# Designing an antibody Fv against a Clostridia SirA family protein

A methionine in a loop of this SirA family protein from Clostridia is the landmark of the site, with hydrophobic side chains of the starting antibody Fv gathered around it. All structures and binding outcomes here are predicted by computer, not measured.

Target sequence: MHEIDCLGDMCPIPIMKLKQCREIKEHGGQIKLVTDHSCVVESIGSYCRKMHLKMETVEPMNGIWELYITV

Starting design: VH: QVQLQQSAAELARPGASVKMSCKASGYTFTIYFMHWVKQRPGQGLEWIGYIIPYYDKIEYNQNFKDKTTLTADKSSSTAYMQLNSLTSEDSAVYYCARGDVRIGFDYWGQGTLVTVSA VL: DIVLTQSPASLAVSLGQRATISCRASESLLDSGANKLNWFQQTPGQPPKLLIYGASKLHSGVPARFSGSGSGTDFSLNIHPMEEDDTAMYFCQQGLNRRFTFGGGTKLEIK

Predicted starting complex, target first:
Amino acid sequence: MHEIDCLGDMCPIPIMKLKQCREIKEHGGQIKLVTDHSCVVESIGSYCRKMHLKMETVEPMNGIWELYITV
Amino acid sequence: QVQLQQSAAELARPGASVKMSCKASGYTFTIYFMHWVKQRPGQGLEWIGYIIPYYDKIEYNQNFKDKTTLTADKSSSTAYMQLNSLTSEDSAVYYCARGDVRIGFDYWGQGTLVTVSA
Amino acid sequence: DIVLTQSPASLAVSLGQRATISCRASESLLDSGANKLNWFQQTPGQPPKLLIYGASKLHSGVPARFSGSGSGTDFSLNIHPMEEDDTAMYFCQQGLNRRFTFGGGTKLEIK
């Protein structure tokens, strides 16, 4: 699983980091992205829906989200 | 109830190091930020850094990166801060504060006074 | 780093009157509809106490005479009516990007 730490990163930085990872470019694998910005959850959710990627979201700490993406 | 109990005041010589503690109780230690804040007498507040025990993640204010070392012991719910190479500029009260992304620094310790004198 | 500028540096207010403290950020603190701006009270010899979070939300146990307003870069803390126990230093703080900064503080006292 490829982990992308986006704590403190504002939109659009996290979606840019996601699009640049090998799993997205090569159409396979699992990604964990961590963010503390709700705009990131929405933007990456929209991207995953458009690209037909499975995404699951958990909030292990109040205001911190873990996005699990299967490509 | 949420409580942060800090260690006793420190008196140190220039060039020495001190290590202070912040013991947390009344909440789940691992799923909150633990921040450290410096306040010199009669002056404002300076954020030093945080640790997130859940992720074993530490972040420093650039101005404190070479001065401080943050650690935590999950089994005792205790955060630590070490100050290195002390100078008179390090004489201050140091606070620990619990952090939540939505609410912020909602509970503070009582502070640890550090006095550096020759 | 985001700079927070408080004004005035010192303020004296008569009992029962309104005290207003300003905080201006060097860049917008608005993130997805939430302003990442907090207010703290600090009495001498004590740690800071959280009053307001999210620019306008009252923290648990804080009297309703405290209120916060503003958005983006310009924020205010209001105290009405002013009471004797409100003599303290007041600080704004931002946490937009995990690099927390504080305003320089405002000393508030009874006139």

Numbering runs sequentially along each chain and follows no antibody scheme. Binder residues carry VH or VL, and numbered residues without either belong to the target.

That methionine, Met61, initially meets VH Ile31, VH Phe33, VH Ile52 and VH Tyr55. CDR-H3 engages the same loop around Asn62, while CDR-L1 reaches His37. Each design is compared with the working design, the best so far, and its swaps carry forward only if it comes out ahead.

## The VL edge and the Met61 loop

VH and VL start as given above, and the first swap, VL S32T in CDR-L1, is predicted to be tolerated. Serine only grazes Ser38 and Cys39, whereas threonine, with its extra methyl group, rests against Cys39. The closer contact brings no clear benefit, so serine stays.

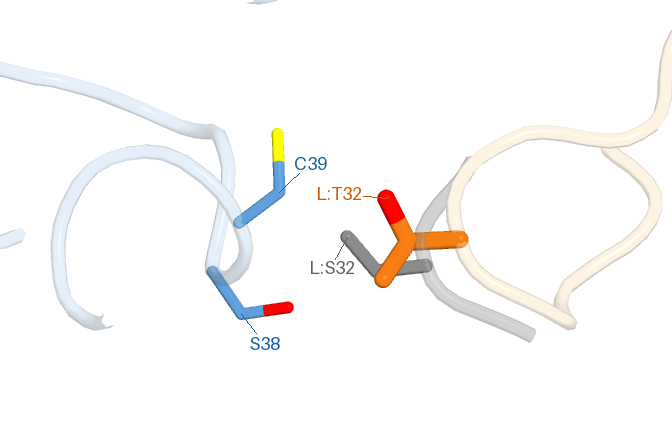
VL S32T beside Ser38 and Cys39, with the old side chain gray, the new one orange and target residues blue. Only one of the repeated predictions is pictured each time, with dashes for its possible hydrogen bonds; the text follows the consensus of the predictions, so the two can differ.

VH I52L in CDR-H2 leaves the prediction about level. Either isomer lies against Met61, but the neighbors adjust: VH Tyr54 gains contact with Met61, VH Phe33 loses it, and VH Asp100 lets go of Asn62. These changes may offset one another, and the swap is not kept.

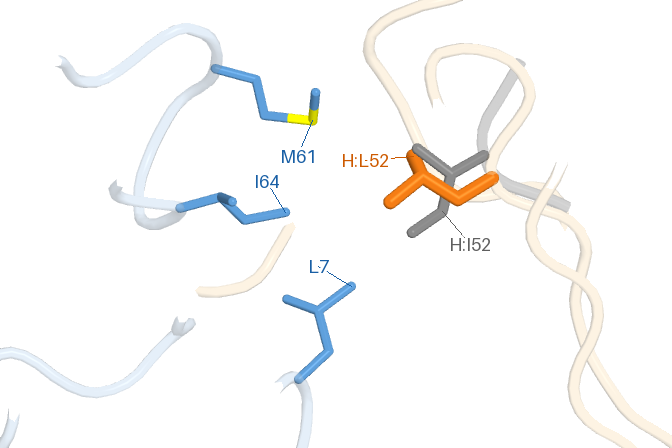
VH I52L with Leu7, Met61 and Ile64 of the target.

For VH Y55F+D100E, the predicted effect is negative. In CDR-H2, phenylalanine still covers Val34, Met61 and Ile64, but lacks the hydroxyl that hydrogen-bonds to Glu66. In CDR-H3, the longer glutamate gives up aspartate's hydrogen bond to Asn62, and VH Arg102 loses its hold on Glu59 and Asn62. Both swaps look conservative, yet either could be responsible.

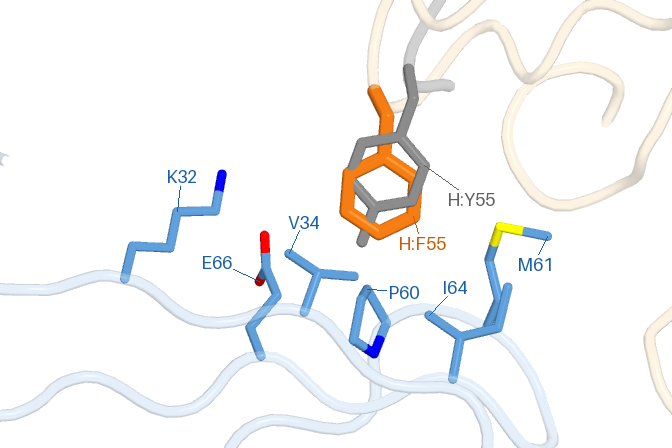
VH Y55F among target residues including Val34, Met61, Ile64 and Glu66.

VL S32K+L96M comes out behind in the prediction. Lysine reaches Cys39, while neither leucine nor methionine at the CDR-L3 position keeps a steady contact with the target. VH contacts show no change, but VL Asp31 loses its hydrogen bond to His37. That loss may contribute, though it cannot be assigned to either swap.

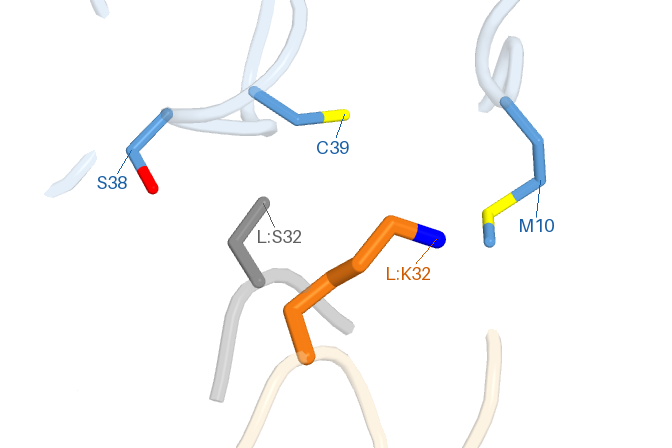
VL S32K near Met10, Ser38 and Cys39.

## CDR-H3 and CDR-H1 along Met61 to Ile64

With VH V101G in CDR-H3, predicted affinity increases, and the swap enters the working design. Valine's side chain lies against Asp36, Gly63 and Ile64. Glycine gives that up and forms a main-chain hydrogen bond with the backbone of Asn62. Its small size and flexibility probably let the two loops fit more closely, enough to outweigh the loss of the bond between VL Asp31 and His37.

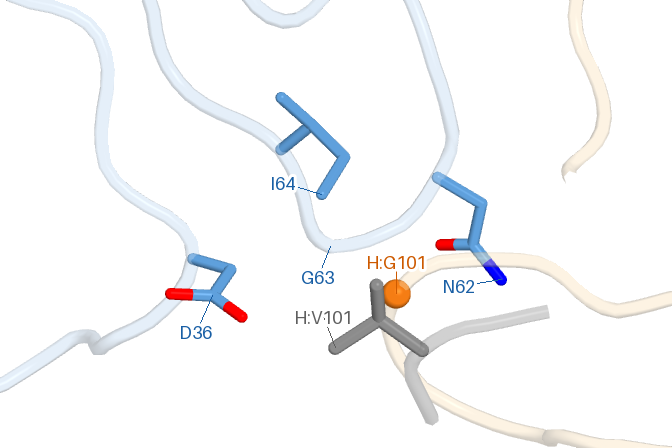
VH V101G beside Asp36, Asn62, Gly63 and Ile64.

VH F33A in CDR-H1 is predicted to be severely damaging. The phenyl ring spans Met61 and Ile64, while alanine scarcely reaches Met61. No other contact changes to compensate, which suggests that the ring supplies important cover for this hydrophobic patch.

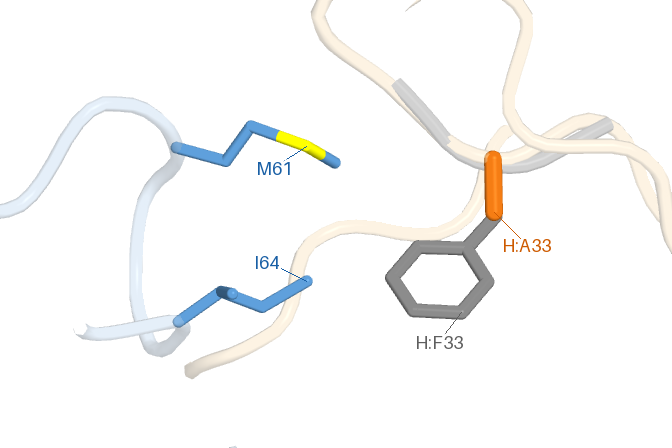
VH F33A facing Met61 and Ile64.

VH G101P is expected to hurt. Proline touches the whole stretch from Met61 to Ile64, but the backbone hydrogen bond to Asn62 disappears, and CDR-L1 contacts also rearrange. Proline has no amide hydrogen and restricts the main chain, so the added packing plausibly comes at the cost of the geometry that glycine allows.

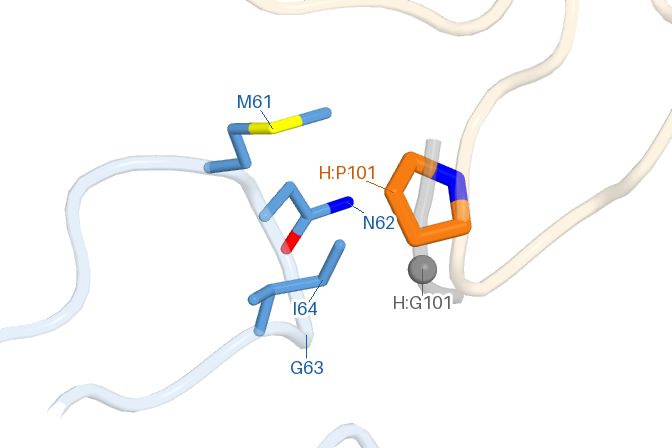
VH G101P along Met61, Asn62, Gly63 and Ile64.

Predicted affinity decreases with VH G101L + VL D31R. Leucine keeps the backbone bond to Asn62 and adds contact with Asp36, Gly63 and Ile64. The CDR-L1 arginine reaches Met10 and hydrogen-bonds to His37, which the aspartate only leans on. However, VH Arg102 leaves Gly63, VL Ser32 loses its bond to Cys39, and VL Leu96 leaves Met10. The larger residues may displace their neighbors, although their separate effects are unknown.

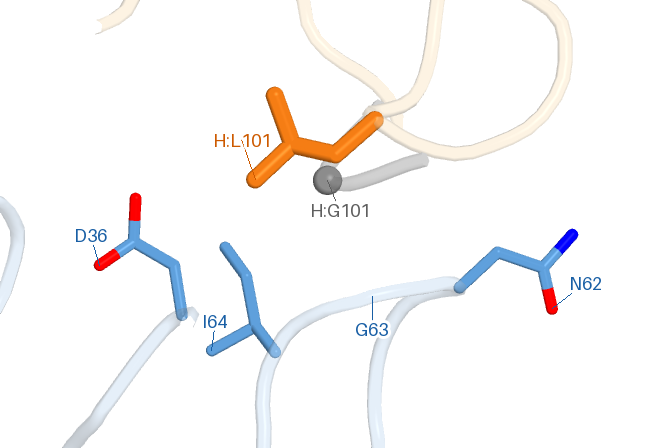
VH G101L with Asp36, Asn62, Gly63 and Ile64.

## CDR-H2 between Met61 and the strands

VH I52L, now in the presence of VH Gly101, comes out ahead in the prediction and is kept. Leucine again stays on Met61, and VH Tyr54 again replaces VH Phe33 in touching it. This time VH Asp100 holds on to Asn62, and VL Asp31 regains its bond to His37 as VL Ser32 loses its bond to Cys39. The value of this swap appears to depend on the CDR-H3 that accompanies it.

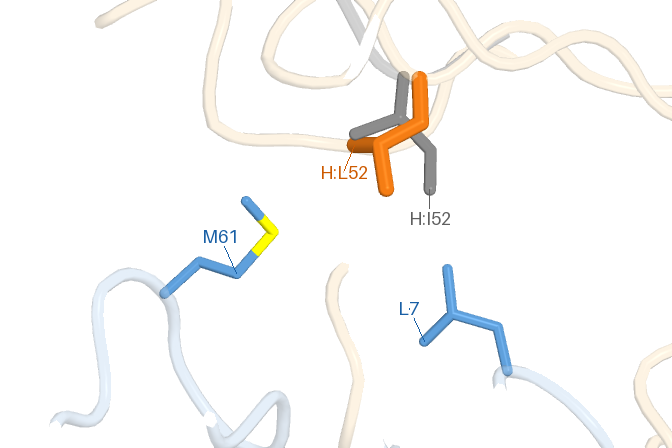
VH I52L next to Leu7 and Met61.

The predicted effect of VH Y54R+Y55V is strongly negative. VH Tyr54 normally covers Pro60 and Met61, and VH Tyr55 rests on Val34 while bonding to Glu66. Arginine turns instead to Asp5 and Leu7, valine only brushes the target, and the binder shifts position. A new salt bridge to Asp5 apparently cannot make up for removing both rings.

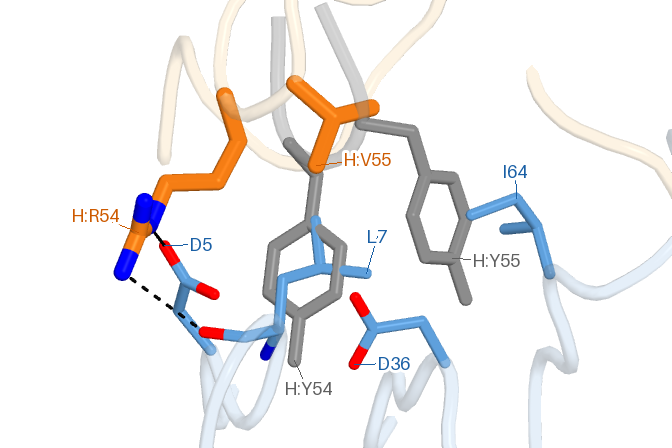
VH Y54R+Y55V near Asp5, Leu7, Asp36 and Ile64, with the old binder laid onto the new pose.

On its own, VH Y55F is predicted to be damaging. The ring still meets Val34 and Glu66 and now touches Ile64, but it cannot hydrogen-bond to the glutamate. Packing around Met61 reshuffles, and VH Arg102 loses Trp65. Since only a hydroxyl is removed, this design is good evidence that the bond to Glu66 matters.

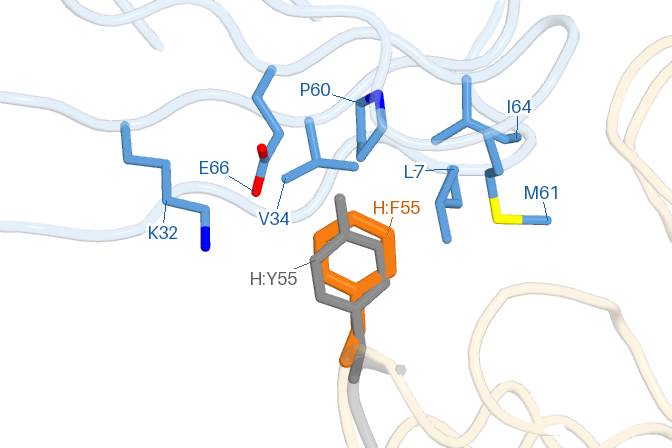
VH Y55F amid target residues including Val34, Ile64 and Glu66.

## The His37 patch and CDR-H3

VL K36M+L96F makes little difference to the prediction and is not kept. In CDR-L1, methionine drops lysine's faint contact with His37. In CDR-L3, phenylalanine preserves leucine's contact with Met10 and its main-chain bond to His37, and also lies against that histidine. CDR-L1 gains hydrogen bonds to Ser38 while VH Arg102 loses its salt bridge to Glu59, possibly an even trade.

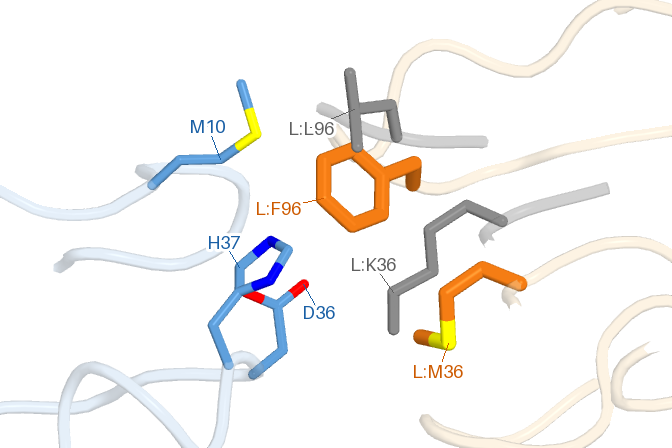
VL K36M+L96F around Met10, Asp36 and His37.

VH I103R in CDR-H3 is predicted to be neutral, so isoleucine remains. It has no lasting target contact, and arginine merely skims Asn62, with VH Tyr55 losing some contact with Glu66. The position seems too peripheral for the added charge to find a partner.

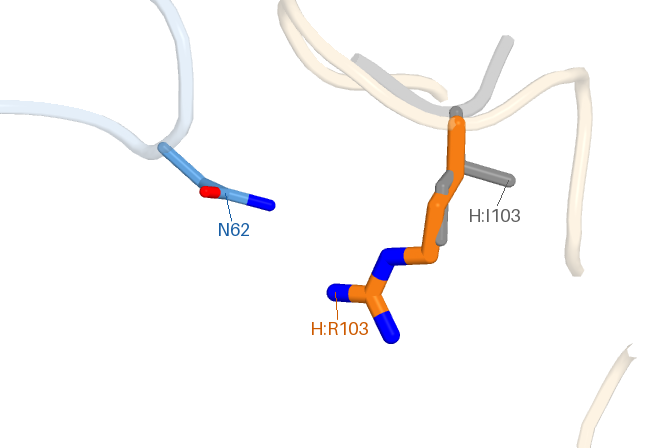
VH I103R near Asn62.

With VH G101H, predicted affinity decreases sharply. Histidine lies against Asp36 and Gly63 and bonds to the Asp36 backbone, but the main-chain link to Asn62 is gone. Next door, VH Arg102 loses its salt bridge to Glu59, its hydrogen bond to Asn62 and its contact with Gly63. The bulky ring probably pushes CDR-H3 out of register.

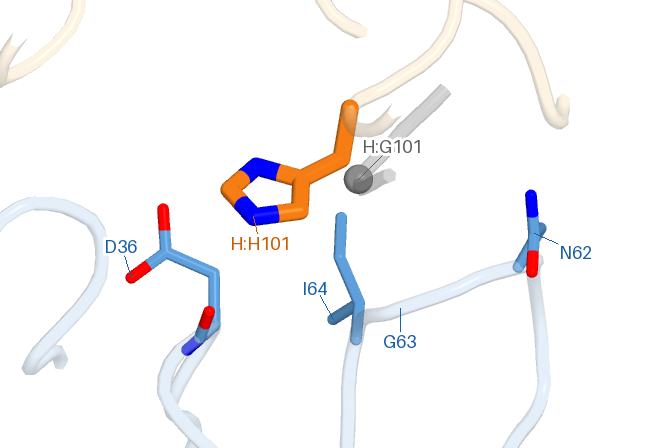
VH G101H beside Asp36, Asn62, Gly63 and Ile64.

## The VH rim and the VL loops

VH I31S + VL N97G is predicted to be advantageous, and both swaps join the working design. In CDR-H1, serine gives up most of isoleucine's contact with Met61. In CDR-L3, asparagine and glycine alike only graze Gly8. The gains appear elsewhere: VL Asp31 exchanges its bond to His37 for bonds to the backbones of Ser38 and Cys39, though VL Arg98 parts from Asp36. An aspartate suits the exposed amides at the start of a helix, which may explain the result, but neither swap can be credited alone.

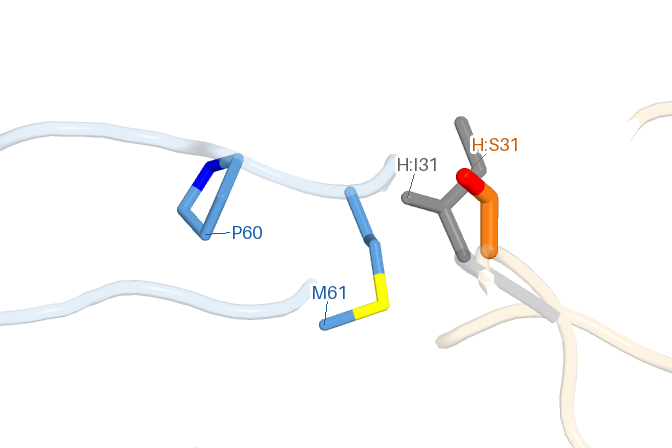
VH I31S beside Pro60 and Met61.

VH Y55R falls behind in the prediction. Tyrosine touches Leu7, Val34 and Met61 and bonds to Glu66. Arginine keeps only Val34 of these, forming salt bridges with Glu3 and Asp5 while approaching the positive Lys32. Although VH Tyr54 takes over a bond to Glu66, lost packing and charge repulsion likely outweigh the new pairings.

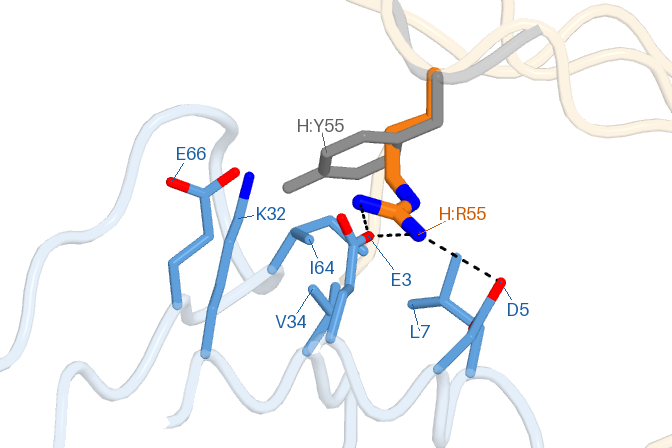
VH Y55R among target residues including Glu3, Asp5, Lys32, Val34 and Glu66.

VL L96F alone is predicted to be tolerated, without a gain, and leucine stays. The ring again adds contact with His37 while preserving the Met10 contact and the main-chain hydrogen bond. CDR-L1 adjusts slightly around Ser38. Leucine seems to supply all the hydrophobic surface that is useful here.

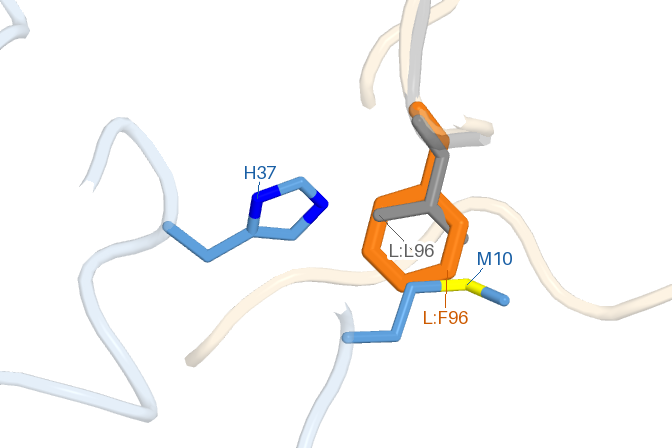
VL L96F with Met10 and His37.

VH Y54L + VL D31S is expected to hurt. Leucine covers Pro60 and Met61 as tyrosine does, although VH Tyr55 slips off Met61. Serine bonds to His37 in place of aspartate's bonds to the Ser38 and Cys39 backbones, and VL Ser32 loses its bond to Glu42. The weakened network at the helix is a plausible cause, but the lost aromatic ring may also count.

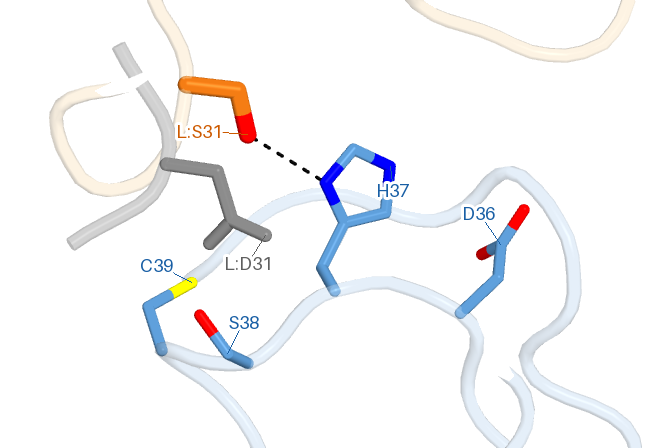
VL D31S near Asp36, His37, Ser38 and Cys39.

## The whole interface

The best design overall carries VH I31S+I52L+V101G and VL N97G. It comes out far ahead of the start in the prediction, and its interface is modelled with confidence.

Final design: VH: QVQLQQSAAELARPGASVKMSCKASGYTFTSYFMHWVKQRPGQGLEWIGYILPYYDKIEYNQNFKDKTTLTADKSSSTAYMQLNSLTSEDSAVYYCARGDGRIGFDYWGQGTLVTVSA VL: DIVLTQSPASLAVSLGQRATISCRASESLLDSGANKLNWFQQTPGQPPKLLIYGASKLHSGVPARFSGSGSGTDFSLNIHPMEEDDTAMYFCQQGLGRRFTFGGGTKLEIK

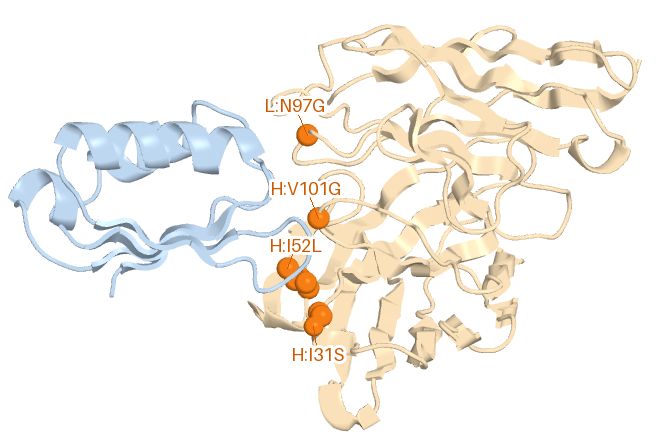
The final complex, with the target pale blue, the binder pale orange and side chains that differ from the start as orange spheres.

The predictions favor hydrophobic cover over Pro60, Met61 and Ile64, supplied by VH Phe33, VH Leu52 and VH Tyr54. Beside them, VH position 55 does best as tyrosine, with a ring for Val34 and a hydroxyl for Glu66. Phenylalanine and arginine both fall short there.

At Asn62, they favor a close backbone approach through VH Gly101, flanked by the hydrogen-bonding VH Asp100 and by VH Arg102, which also pairs with Glu59. On the VL side, the best model places VL Asp31 and VL Ser32 against the helix beginning at Ser38, and either leucine or phenylalanine serves at VL position 96 over Met10. Salt bridges from VH Lys57 to Asp5 and from VL Arg98 to Asp9 complete the interface, though no swap tests them and the latter arginine sits near the like-charged Lys17.

The predictions argue against shrinking VH Phe33 to alanine, removing both CDR-H2 tyrosines, or filling VH position 101 with a larger residue. Added contacts and salt bridges are a poor guide on their own, so the favored approach is to judge each swap also by what its neighbors keep.